Nanobody substitutions against a YafQ family toxin

A tyrosine on a strand of the target, a YafQ family toxin from a type II toxin-antitoxin system of the Terrabacteria group, marks the binding site. Acidic residues share its strand, and neighbouring helices add hydrophobic side chains and arginines. The binder is a 122-residue nanobody. All structures and binding outcomes here are computed, not measured.

Target: MYLEADYAPAFRRDIKRLQKKHIDTKPLRDLIQLVLENSVESKETLRRRHMMHTLKGEWQGSYECHVANAGDWLIIWSETNELAYFQRTGSHDELFR

Starting nanobody: EVQLVESGGGLVQPGGSLTLSCAASGFTFSFAYMAWYRQAPGKKRELVAGIRRSGRTAYADSVKGRFTISRDNAKNSVYLQMNSLRAEDTAVYYCAADLLYLSLLFPETLYWGQGTLVTVSS

Numbering runs sequentially along each chain, not by an antibody scheme. At the start, the binder's CDR2 meets the acidic strand, while its CDR3 lies across target Y7 and the helices. Each variant is made from and compared with the parent, the best design so far.

1. Binding-wise, the R52->Y + F106->R variant is predicted to be impaired. In the parent, CDR2 R52 forms a salt bridge with target D6 and hydrogen-bonds to the backbone of target A5, while CDR3 F106 rests against target T25 and R29. The variant cannot be placed reliably, so its contacts are unknown. Losing the charge pair could hurt, as could bringing an arginine near target R29.

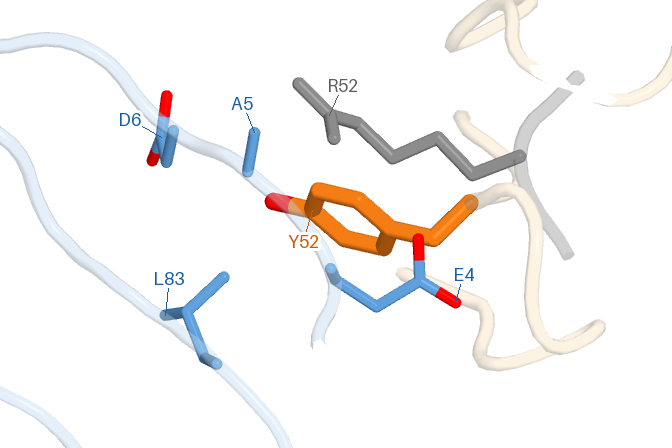
R52->Y is shown with the old side chain in gray, the new one in orange and target E4, A5, D6 and L83 in blue. The close-ups each come from a single predicted structure, whose polar contacts are dashed; only those that persist from model to model count as bonds in the text.

2. With E108->D, the complex is predicted to be about as tight as the parent's. CDR3 E108 only grazes target R29, and the shorter aspartate finds no lasting partner. Binder Y101 also comes off target E4, at no evident cost. The parent stays.

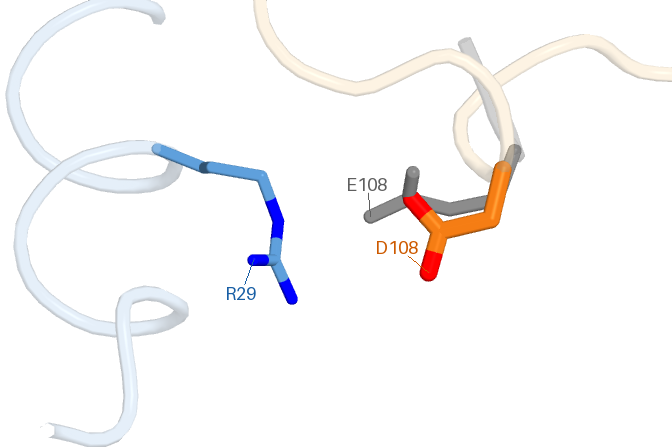
E108->D is shown with target R29.

3. The L104->P variant's affinity is estimated to be far higher than the parent's. CDR3 L104 merely brushes target R12, whereas proline sits against target Y7. Binder L100 gains contact with target Y2, and binder Y101 leaves target E4. Proline stacks well on aromatic rings and restricts the backbone, so it may both fit the tyrosine and steady the loop. This variant becomes the parent.

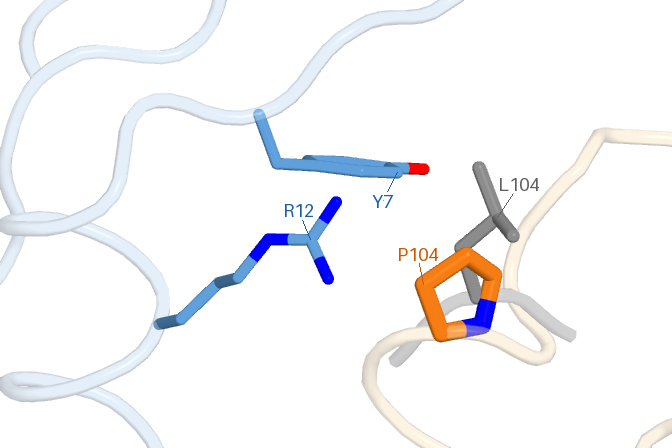
L104->P is shown with target Y7 and R12.

4. L99->K + E108->D is predicted to render the binder more potent. In CDR3, position 99 has no stable target contact before or after, but D108 now forms a salt bridge with target R29. Binder L102 moves from target I32 to Q33, and some CDR3 packing on target R12 and I15 is lost. Since E108->D was neutral earlier, the gain may come from K99, from D108 in the proline-bearing loop, or from both. Both are carried forward.

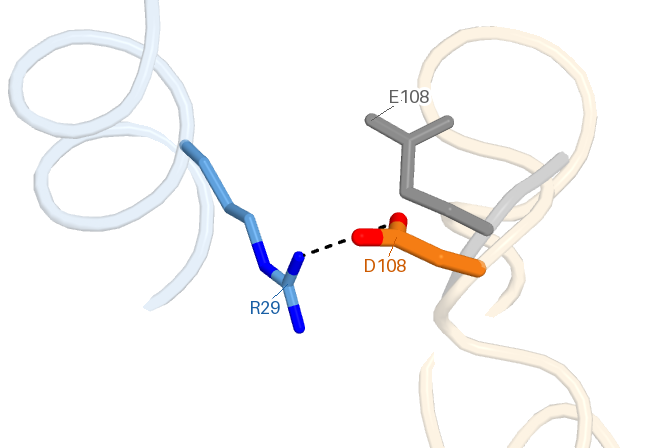
E108->D is shown beside target R29.

5. For R53->K + L105->M, modelled binding is impaired. In CDR2, lysine keeps the contact with target E4 but loses arginine's hydrogen bond to the backbone of target Y2. In CDR3, methionine retains target Y7, F11 and I15 and adds R12 and a backbone hydrogen bond with Q19. Other hydrogen bonds appear too, but binder P104 leaves target Y7 and binder D108 loses its salt bridge, which may outweigh the additions.

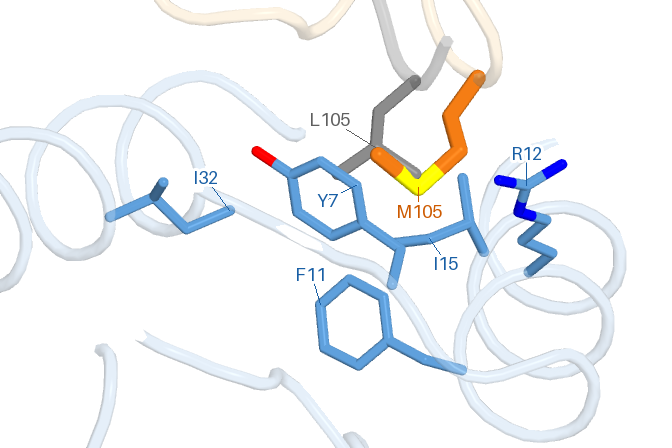
L105->M is shown with target Y7, F11, R12 and I15.

6. The complex bearing F31->Y + L105->T is expected to be far looser than the parent's. CDR1 Y31 settles against target Y2, which phenylalanine only skims. Binder T105 meets target Y7, F11 and I15 as leucine does, but binder Y101 stops packing against Y7. A small polar side chain may suit this hydrophobic patch poorly, though the effects of the two substitutions cannot be separated.

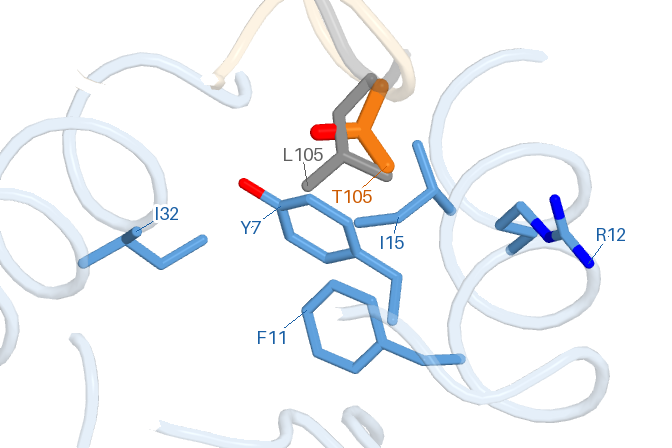
L105->T is shown with target Y7, F11, R12 and I15.

7. The P104->L + L105->V variant's affinity is estimated to be lower than the parent's. Binder L104 still touches target Y7, but the short V105 keeps only Y7, giving up target F11 and I15. Some packing is gained elsewhere, while binder Y101 loses its packing against Y7 and binder D108 its salt bridge. A more flexible loop and an underfilled patch are both plausible causes.

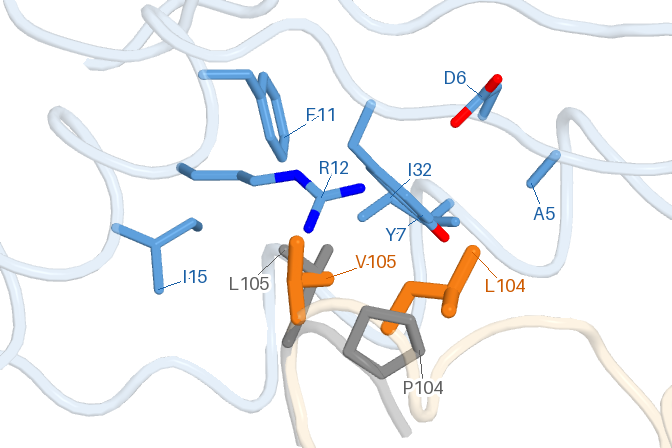
P104->L + L105->V is shown with target Y7, F11, R12 and I15.

8. P104->L alone is predicted to make the binder far less potent. The proline that lies against target Y7 is gone, and no dependable binding geometry emerges. This mirrors variant 3 and supports a role for proline in shaping CDR3. The contacts do not explain why the drop is milder alongside L105->V.

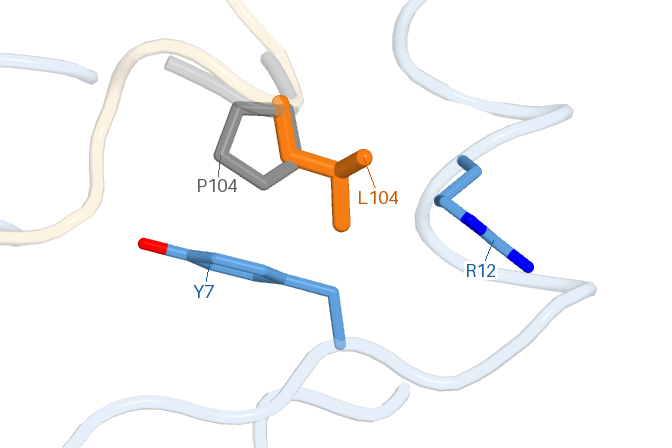
P104->L is shown with target Y7 and R12.

9. In binding terms, the L102->I variant is computed to be impaired. CDR3 L102 touches target Q33, and isoleucine extends this to target I32 and L36. Binder L100 and F106 also gain helix contacts. However, binder Y101 no longer packs against target Y7, and binder D108 parts from target R29. Branching near the backbone may shift the loop, trading valuable contacts for less useful ones.

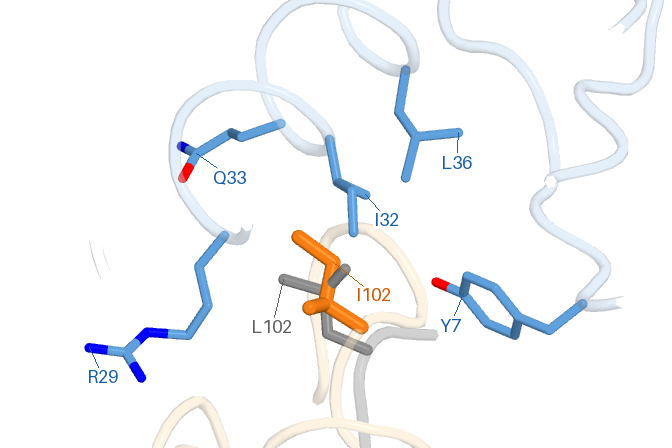
L102->I is shown with target I32, Q33 and L36.

10. With S54->Q + P104->D, the modelled complex is far looser than the parent's. CDR2 position 54 grazes target E4 either way. Binder D104 exchanges proline's contact with target Y7 for a salt bridge to target R12, and the nanobody shifts. Despite some new contacts, binder R52 and R53 lose their hydrogen bonds to the target backbone. Removing proline is a likely contributor, given variant 8.

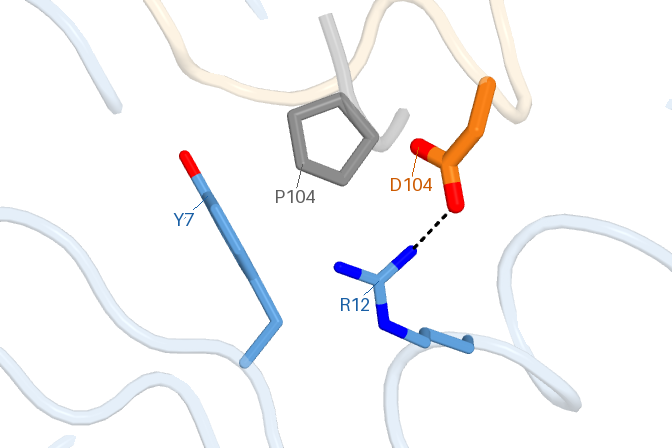
P104->D is shown with target Y7 and R12.

11. For R53->N + T109->D, estimated affinity is lower than the parent's. Binder N53 hydrogen-bonds to the backbone of target L3, replacing arginine's contacts with target Y2 and E4. CDR3 D109 pairs with target R29, which threonine hardly reaches, but binder D108 loses that partner, so the salt bridge is only relocated. Binder S54 and R56 engage target E4, apparently too little to offset lost packing on target Y2 and Q33.

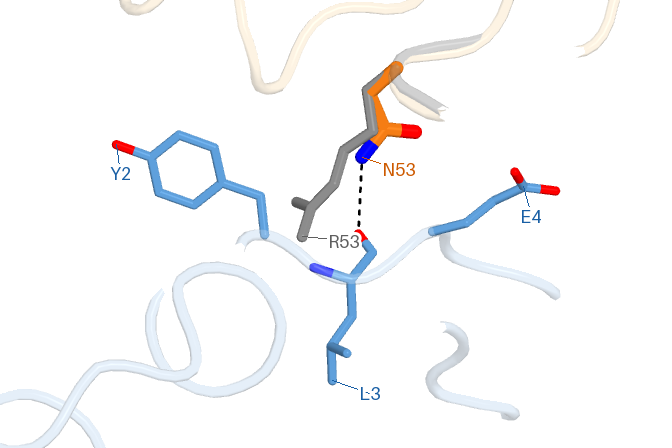
R53->N is shown with target Y2, L3 and E4, the old binder overlaid on the new pose.

12. L100->F + T109->D is expected to leave the binder far less potent. CDR3 F100 touches target Y2 and Q33 just as leucine does, and binder D109 again takes target R29 from D108. Binder R53 moves its packing from target E4 to Y2. The bulkier ring or the relocated salt bridge may strain the loop, but the contacts do not account for so large a drop.

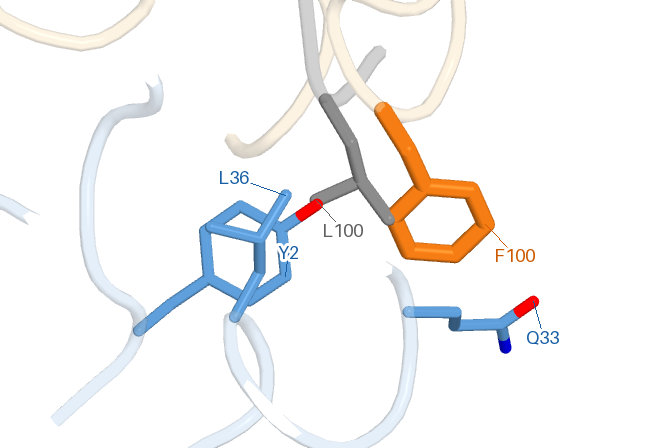
L100->F is shown with target Y2, Q33 and L36.

13. Binding-wise, the S54->K variant is predicted to be essentially unchanged. Where binder S54 only skims target E4, lysine lies against it and forms a salt bridge with target E82, and CDR3 gains some helix contacts. The cost of ordering and desolvating a lysine may cancel the benefit. The substitution is not kept.

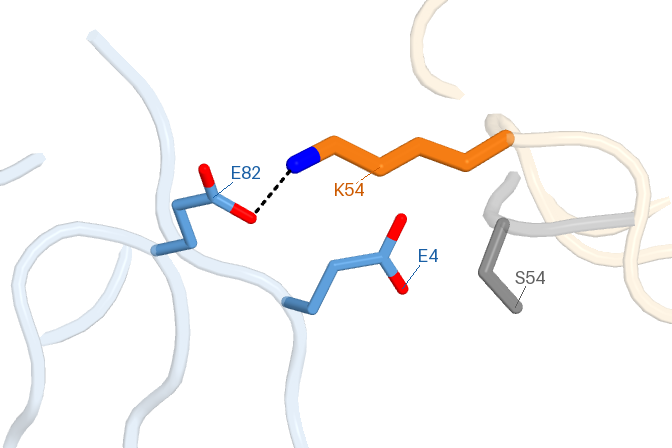
S54->K is shown with target E4 and E82.

14. The complex bearing R53->M + P104->E is computed to be looser than the parent's. Binder M53 stays against target E4 but loses the hydrogen bond to the backbone of target Y2. Binder E104 still touches target Y7 and pairs with target R12, yet sits close to the like charge of target D6. Binder Y101 also loses packing on Y7. Repulsion, loop flexibility and the missing hydrogen bond may each contribute.

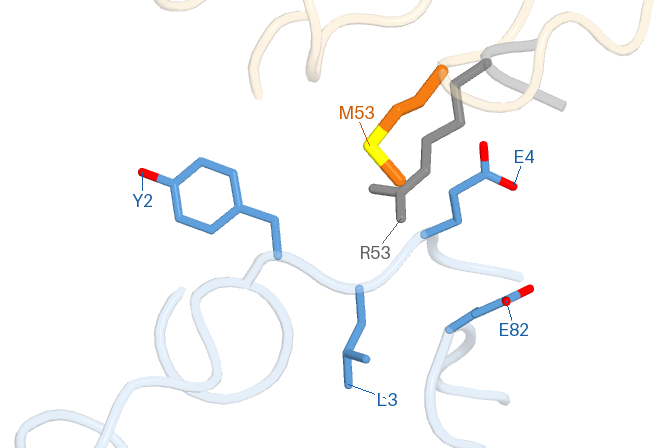
R53->M is shown with target Y2, L3, E4 and E82.

15. The F29->G + L105->I variant's affinity is estimated to be higher than the parent's. Binder I105 keeps target Y7, F11 and I15 and adds R12, and binder F106 regains target T25. In CDR2, R53 lets go of the target while S54 and R56 engage target E4. CDR1 position 29 has no lasting contact in either form. Isoleucine may fit the patch better, or glycine may help indirectly. Both are carried forward.

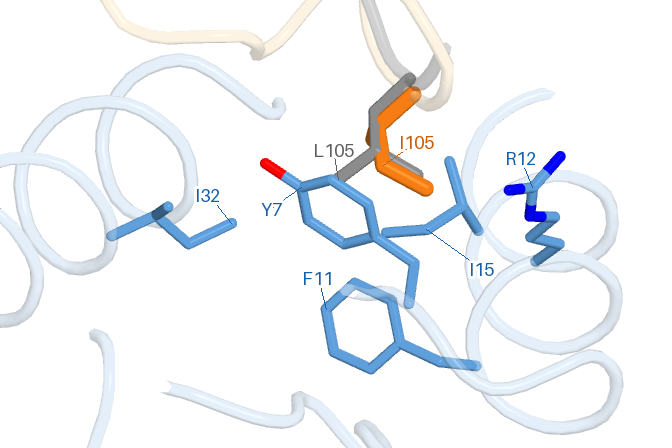
L105->I is shown with target Y7, F11, R12 and I15.

16. Y101->N + I105->V is predicted to render the binder less potent. CDR3 N101 preserves the backbone hydrogen bond with target Y7 but loses tyrosine's packing against target A5 and Y7. Binder V105 keeps target Y7, F11 and I15 but no longer reaches R12, and binder R56 loses its salt bridge to target E4. Both side chains shrink, probably leaving the area around Y7 less well covered. The parent stays.

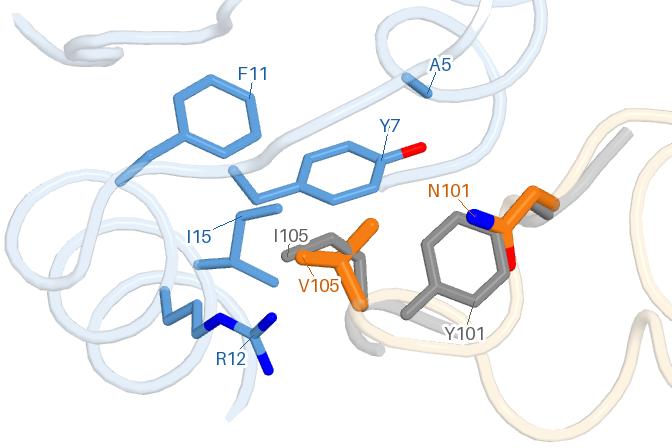
Y101->N + I105->V is shown with target A5, Y7, F11, R12 and I15.

The best design is variant 15, carrying F29->G + L99->K + L104->P + L105->I + E108->D. It is predicted to bind far better than the starting nanobody, and its interface is modelled with confidence.

Final nanobody: EVQLVESGGGLVQPGGSLTLSCAASGFTGSFAYMAWYRQAPGKKRELVAGIRRSGRTAYADSVKGRFTISRDNAKNSVYLQMNSLRAEDTAVYYCAADKLYLSPIFPDTLYWGQGTLVTVSS

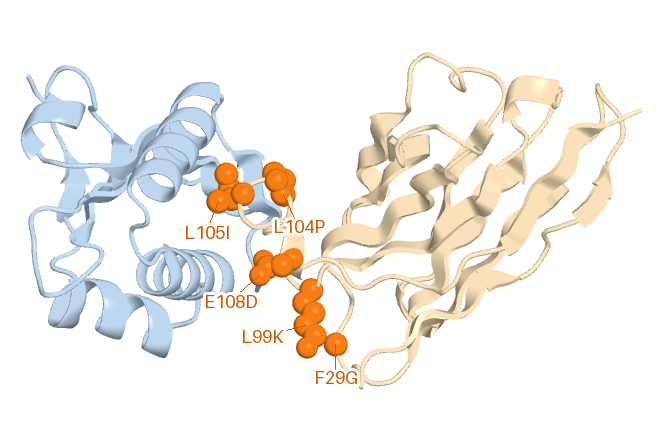
The final complex is shown with the target in pale blue, the binder in pale orange and the side chains that differ from the start as orange spheres.

Against this target, the predictions favor a largely hydrophobic CDR3 gathered around target Y7. The clearest preference is proline at binder position 104, the only improving substitution tested alone. Binder Y101 adds ring packing and a backbone hydrogen bond along the strand. Binder position 105 appears to want isoleucine or leucine against target Y7, F11 and I15, although it only ever changes alongside another position. Binder L100, L102 and F106 cover target Q33, I32, T25 and R29.

Around this core, the favored design matches charges: binder R52 and R56 pair with target E4 and D6, binder S54 hydrogen-bonds to E4, and binder D108 pairs with target R29. The predictions argue against replacing binder P104 or putting isoleucine at 102. Less certainly, since the evidence comes from paired substitutions, they disfavor small or polar replacements at binder 101 and 105 and a competing acid at 109. Extra contacts alone do not reliably improve predicted binding, especially when they cost packing on target Y7 or the salt bridge from binder D108.